Target, the growth inhibitor PemK from Mycobacteriaceae: MALKTIQYRGVYQVLDTDLRLHPHPDDRNQKDTNKKRYFVVLSNREVCYSDDWKYVVGCPTSTDDDQATEYCVHAPKGAGNLPQDCWIRVPAVQPLDKSVLHKGQYCGELKGDPRERLEEAIVDMIGLLT

Starting binder, a 93-residue minibinder: GIDELIDILADLALKMEEPTKEELKKIAELVEKLSPEELKEVIYEANKRSFIENMKEDGDFSEEEMEEFFEEQKFPSNVLYYLDLAEEYAESQ

This is the structural model for those sequences.
């Protein structure tokens, strides 16, 4: 069967080693090559659904509250079928190869208030609300 | 068999590991023996197992909640990624 398209505002679990994560001075975030985290897709529908695009843009999550900053968005348990509360780290917005998401585990579509707050935070953080 | 293929695919999908050439060859051999209907069953069962096992590892949803979330899932399955890799491997041989 053919690979499925990347889902608009989809929440995917991926390996940490497939992401660009913030450098940390101690080595606790760099030791676990099997560590997983969630990634929330932000690309528009054409970019998500078309095979012509190899990359999407999105944000990793973190359950670590000491990494939460001004633009991070709280995603409650159950949002996008997330198994626990976490922070969507808008300042860590990044491109990601679609193959990483195809290898990753789809969880669900982010909907409702967390999705609206995420969309507002990205627009603000990248300076489109001047 | 069906059960063996489900076990292999569910484990790969859960761990997100790169399969070995031996695993790709085994997957391709097992798939070759299946009807289209049997392959659909393998995809469904492997995807369900990996999805639910992952949610158990990360959270405290009830079994009923996890099954409901799984049934709401419409499209993507990383089981398909591993099947695609196995097909590409077999075609290159």
């Amino acid at each position: 069967m053919a690979l499925k398209t990347i889902q608009y505002r989809g929440v995917y679990q991926v390996l940490d080693t497939d992401l660009r994560l913030h450098p940390h001075p101690d080595d606790r975030n760099q030791k676990d090559t099997n560590k997983k985290r969630y990634f929330v897709v932000l690309s528009n529908r054409e970019v998500c659904y078309s095979d012509d695009w190899k990359y999407v843009v999105g944000c990793p999550t973190s359950t670590d509250d000491d990494q939460a900053t001004e633009y991070c968005v709280h995603a409650p348990k159950g949002a996008g079928n997330l198994p626990q509360d976490c922070w969507i780290r808008v300042p860590a917005v990044q491109p990601l190869d679609k193959s990483v998401l195809h290898k990753g585990q789809y969880c669900g579509e982010l909907k409702g208030d967390p999705r609206e707050r995420l969309e507002e935070a990205i627009v603000d953080m990248i300076g489109l609300l001047t | 068999g069906i059960d063996e293929l489900i076990d292999i695919l569910a484990d790969l999908a859960l761990k997100m590991e790169e399969p070995t050439k031996e695993e790709l060859k085994k997957i391709a051999e097992l798939v070759e023996k299946l009807s289209p209907e049997e392959l659909k069953e393998v995809i469904y069962e492997a995807n369900k197992r990996s999805f639910i096992e992952n949610m158990k590892e990360d959270g405290d949803f009830s079994e009923e909640e996890m099954e409901e979330f799984f049934e709401e899932q419409k499209f993507p399955s990383n089981v398909l990624y591993y099947l695609d890799l196995a097909e590409e491997y077999a075609e290159s041989q």

The site on PemK centered on strand residues Y12 to L15, K36, Y38 and Q105 to C107. It was flanked by the N-terminus, a helical stretch carrying H102 and K103, and loop residues K77 and N81 to Q84. The binder faced it mainly with helices 3, 4 and 5 and the loop after helix 1. All structures were modeled, and their effects on binding are estimates that no experiment has checked. Mutations always refer to the binder, and each mutant was compared with the parent sequence, the best design up to that point.

The first mutant combined M16F, E18L, S50T and P76N, and its predicted binding was reduced. In the loop after helix 1, F16 covered the same target residues as methionine (Q13 to L15, K36, G104 and Q105), while L18 only grazed target K103. In helix 3, T50 lost the serine's hydrogen bond to target Q105, and loop residue N76 gave up the proline's contacts with target Q7 and Y106. No single mutation could be blamed, and the starting design remained the parent.

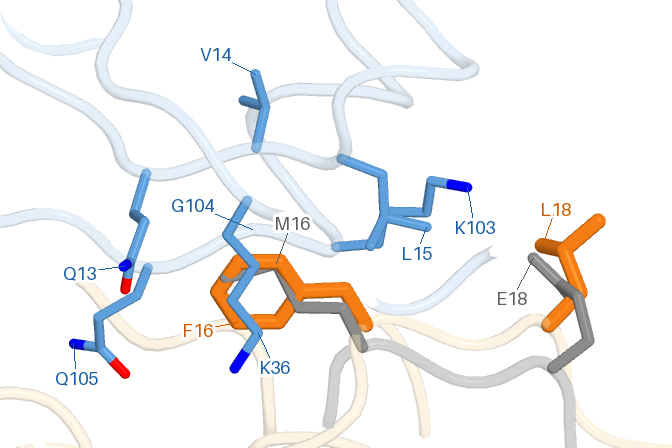
M16F and E18L near target Q13 to L15, K36 and K103 to Q105, with old side chains in gray, new ones in orange and target residues in blue. Only one of the repeated predictions is pictured each time, with dashes for its possible hydrogen bonds; the description keeps to bonds found in a majority of the models.

M55L, in helix 3, left predicted binding essentially unchanged. Methionine had brushed target N81, and leucine brushed both N81 and P83. Exchanging similar hydrophobic side chains at so loose a contact apparently mattered little, and the mutation was not kept.

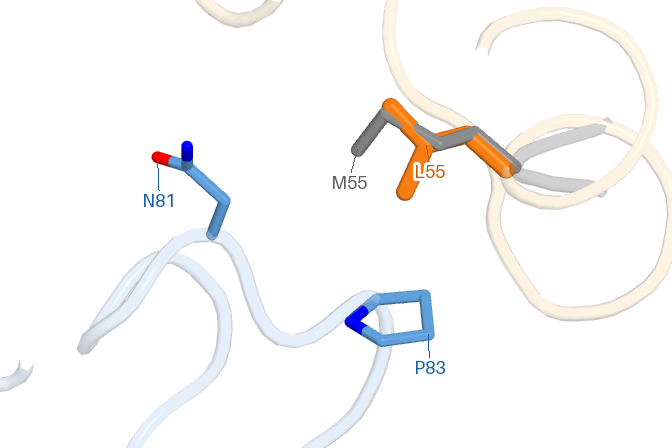
M55L beside target N81 and P83.

With N78D and L80R, both in helix 5, computed binding went down sharply. The mutant could not be placed reliably on the target. In the parent, N78 had hydrogen-bonded to the backbone of target K103 and G104, and L80 had rested against target M1 and K4. Aspartate lacks the amide's hydrogen-bond donor, and arginine would bring positive charge near K4, so either could have been responsible.

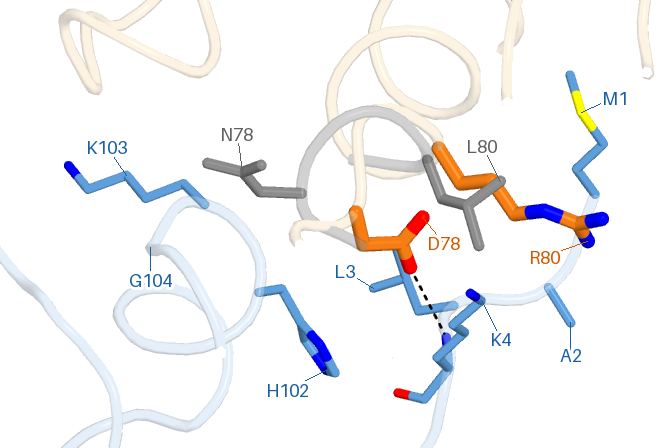
N78D and L80R with target M1 to K4 and H102 to G104.

D58L with Q73N came out ahead in the prediction and became the parent sequence. In helix 3, D58 had hydrogen-bonded to target Q13 and Y38, whereas leucine made only light contacts there. In helix 4, the shorter N73 left target Y106 and skimmed N81 and C107. Elsewhere, binder M16 gained contact with target K103 and binder F69 with target P83, but the mutated residues' own contacts did not explain the gain.

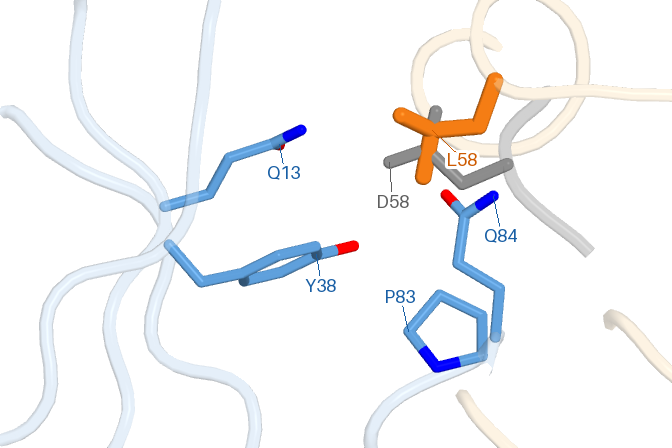
D58L among target Q13, Y38, P83 and Q84.

The next mutant, L58D, F69M, N73Q and P76N, outperformed that parent in silico. The two reversions restored the hydrogen bonds from D58 to target Q13 and Y38 and the contact of Q73 with target Y106. M69, in helix 4, still lay against target N81 but lost P83. This time N76 hydrogen-bonded to target Q7 and kept contact with Y106, suggesting that its fit depended on context. The new parent differed from the start only by F69M and P76N, whose contributions were not separated.

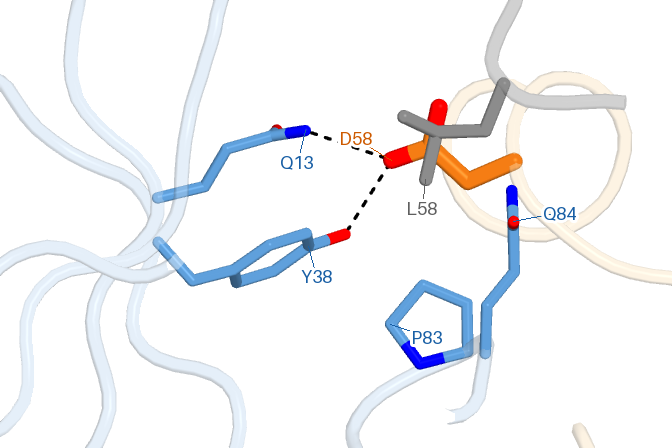
L58D with target Q13, Y38, P83 and Q84.

F51H and D60Y together were predicted to diminish binding greatly. H51, in helix 3, met target Q105 as phenylalanine had. In the following loop, Y60 traded the aspartate's salt bridge with target K77 for a backbone hydrogen bond and contacts with target P83 and Q84. Binder D58 also lost its bonds to target Q13 and Q84, so the bulky ring may have disturbed its neighbor.

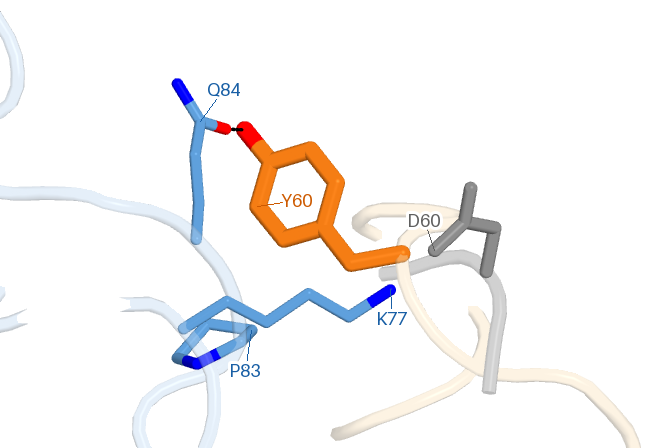
D60Y next to target K77, P83 and Q84.

N78L alone strongly reduced predicted binding. Leucine still lay against target K103 and G104, but the hydrogen bond to the K103 backbone disappeared, as did the bond between binder N76 and target Q7. The two side chains are similar in size, so the position seemed to need the amide's polar chemistry as well as its shape.

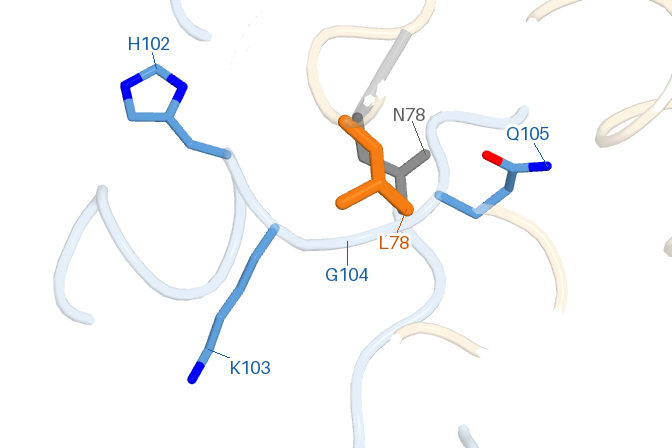
N78L against target H102 to Q105.

The M16E and N78T mutant underperformed in silico. Glutamate kept most of the methionine's neighbors and reached target K36, but lost V14 and put a charge beside the hydrophobic L15. T78 bonded to the backbone of target Y106 instead of K103. Both the charge and the displaced hydrogen bond were plausible costs.

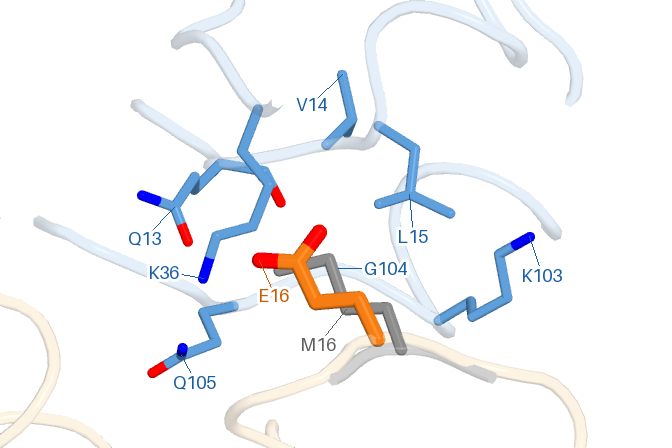
M16E facing target Q13 to L15, K36 and K103 to Q105.

Combining A28M, S50T, Q73F and L80G put the design far behind in the prediction. Position 28, in helix 2, stayed away from the target, and position 50 remained marginal to target Q105. F73 kept target Y106 and added G108, while G80 lost target K4. Glycine both removes a side chain and tends to loosen a helix, which made it a suspect, though it was not tested alone.

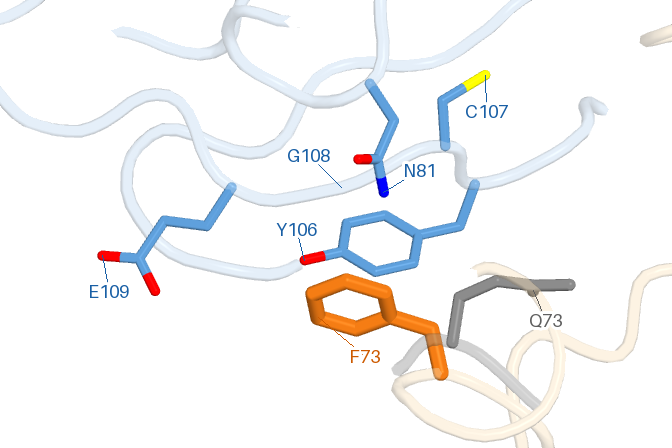
Q73F near target N81 and Y106 to E109.

For Y81Q, in helix 5, computed binding fell steeply. Tyrosine had lain against target H102 and K103, whereas glutamine kept H102, lost K103 and touched L3. Binder N76 also lost its contacts with target Q7 and Y106. A flexible amide was probably a poor substitute for a broad ring that could cover both histidine and the lysine's aliphatic stem.

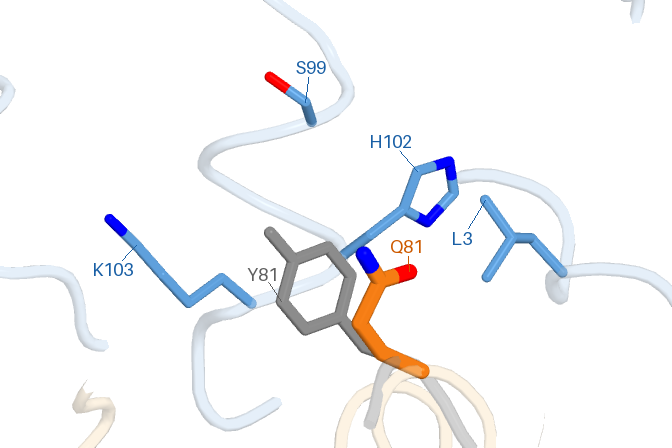
Y81Q with target L3, S99, H102 and K103.

F61E with Y82P heavily reduced predicted binding. Loop residue E61 formed a salt bridge with target K77 but gave up the phenylalanine's contact with target P83. Binder Y82 had only brushed target K103, yet proline lacks the backbone NH that a helix needs and may have distorted helix 5. The new salt bridge did not make up for the combined cost.

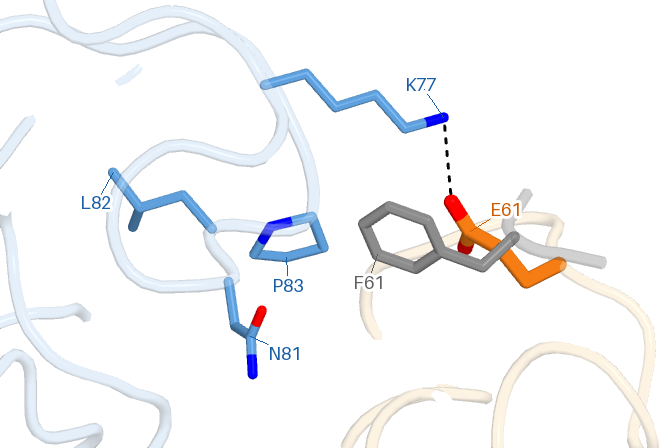
F61E beside target K77 and N81 to P83.

Y81L underperformed by a wide margin in silico. Leucine kept target K103 but lost H102, and binder D84 lost contact with target L3. Glutamine and leucine had each held a different half of the tyrosine's site, which suggested that the ring's reach across both residues mattered more than hydrophobicity alone.

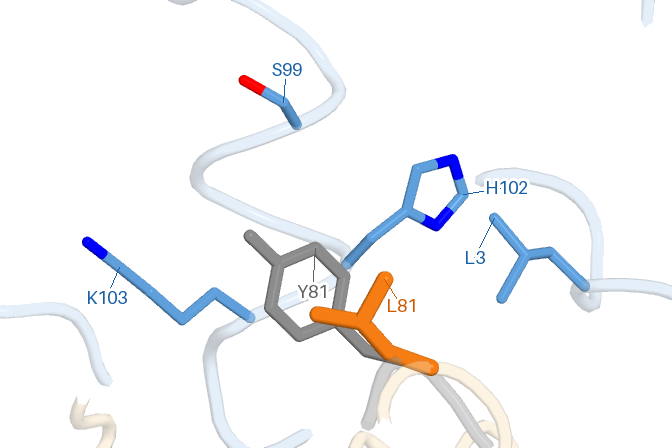
Y81L with target L3, S99, H102 and K103.

L39D and F75M were predicted to diminish binding severely, and no dependable bound arrangement emerged. In the parent, L39 in helix 3 had touched target M1, while loop residue F75 only grazed target K4. Replacing a helical leucine with a charge could have harmed the fold or the M1 contact, but the pair was not separated.

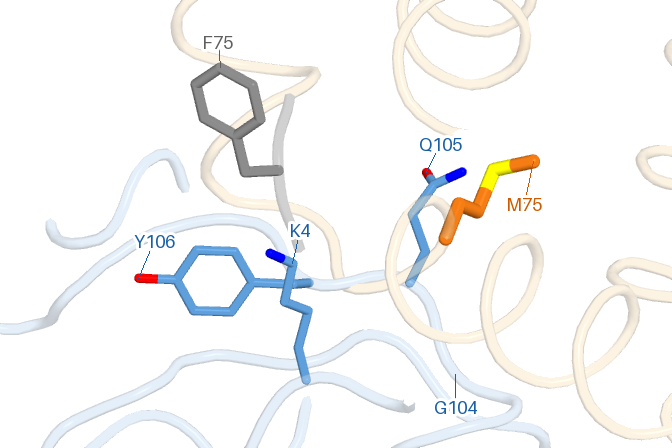
F75M, laid onto the parent's pose, near target K4 and G104 to Y106.

With F75D, computed binding went up, and the mutation entered the parent sequence. Aspartate, like phenylalanine, only grazed target K4, so contacts did not account for the gain. A negative charge near the lysine may have helped at a distance. The aromatic ring was evidently dispensable, which shifted suspicion in the previous mutant toward L39D.

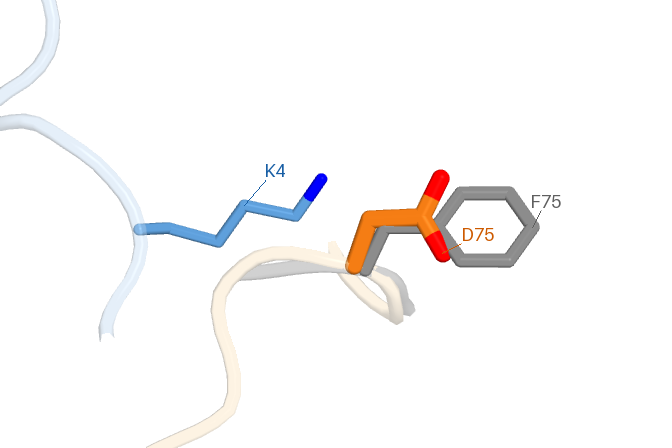
F75D near target K4.

Predicted binding was about the same after E17T and L80I. Loop residue T17 lost a faint contact with target N34, and I80 met target L3 instead of M1 and K4. Position 80 thus seemed to tolerate another branched hydrophobic side chain. The parent was retained.

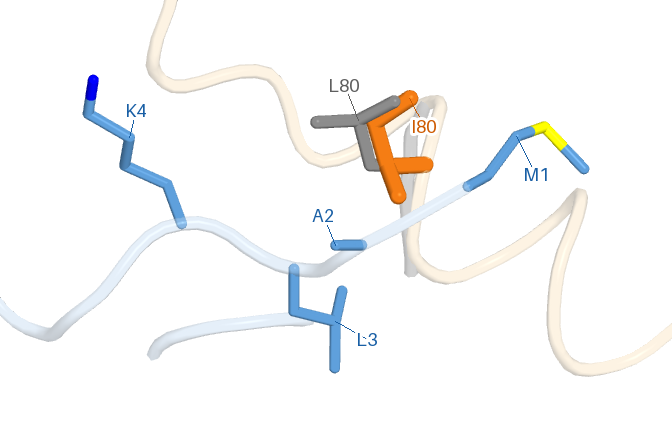
L80I along target M1 to K4.

D58L with Q73M was predicted to boost binding, and both were carried forward. Leucine gave up the hydrogen bonds to target Q13, Y38 and Q84 but stayed against P83, where binder M55 joined it. Methionine spanned target Q105 to C107, while glutamine had reached only Y106. Binder E65 also gained a salt bridge to target K77. Broader nonpolar contact may have outweighed the lost bonds, though neither mutation was tested alone.

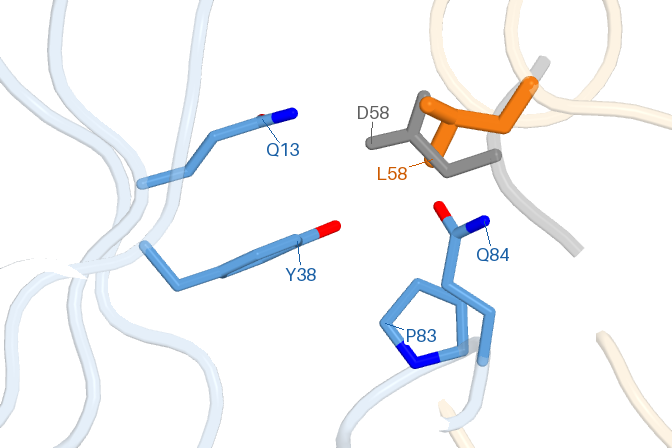
D58L with target Q13, Y38, P83 and Q84.

M16W came out far behind in the prediction. Tryptophan kept the methionine's neighbors and added target K103 and Q105. Across the interface, however, binder L58 left target P83, binder E65 lost its salt bridge, and binder M69 lost its backbone hydrogen bond to target N81. The large, rigid ring may have shifted the binder's seating.

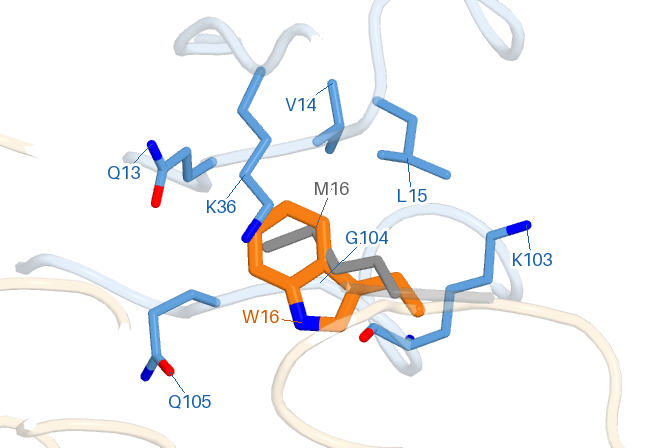
M16W against target Q13 to L15, K36 and K103 to Q105.

F61A together with M69F reduced predicted binding. A61 still touched target P83, though with a much smaller side chain. F69 kept target N81 but lost the backbone hydrogen bond and the P83 contact, and binder L58 also left P83. Thinner hydrophobic cover around this proline was a plausible cause.

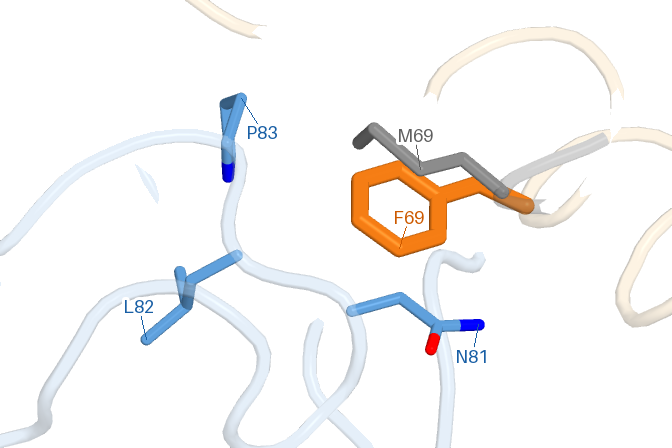
M69F beside target N81 to P83.

The best design carried D58L, F69M, Q73M, F75D and P76N. It far outperformed the start in silico, and its interface was modeled with confidence.

Final sequence: GIDELIDILADLALKMEEPTKEELKKIAELVEKLSPEELKEVIYEANKRSFIENMKELGDFSEEEMEEMFEEMKDNSNVLYYLDLAEEYAESQ

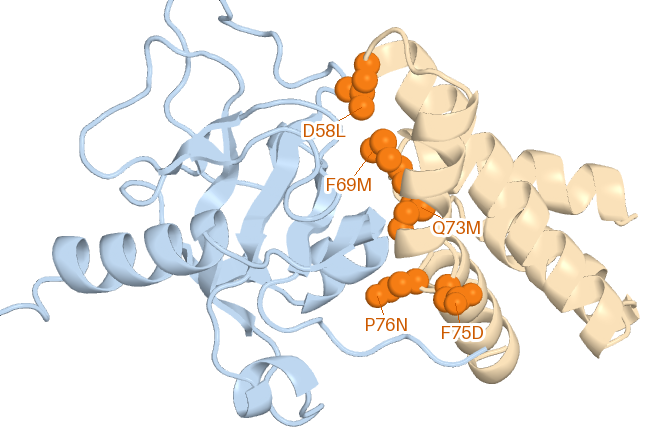
The final complex, with the target in pale blue, the binder in pale orange and side chains that differ from the start as orange spheres.

Overall, the predictions favored an amide at binder position 78 that could hydrogen-bond to the target K103 backbone, and tyrosine at 81 spanning target H102 and K103. At 16 they favored slim, flexible methionine over target Q13 to L15 and K36. These positions had the firmest support, since each suffered a large predicted loss from a single mutation. At 75, aspartate near target K4 was preferred to phenylalanine.

With less certainty, because the mutations came in groups, the predictions favored hydrophobic cover of target N81 and P83 by binder M55, L58, F61 and M69, although D58 also served well. They likewise favored M73 along target Q105 to C107, N76 beside target Y106, and aliphatic residues at 39 and 80 against the target's N-terminus. They argued against bulk or charge at 16, replacing N78, shrinking Y81, and putting glycine or proline into helix 5. Extra contacts at a mutated position were no guarantee of better predicted binding, particularly when others were lost elsewhere.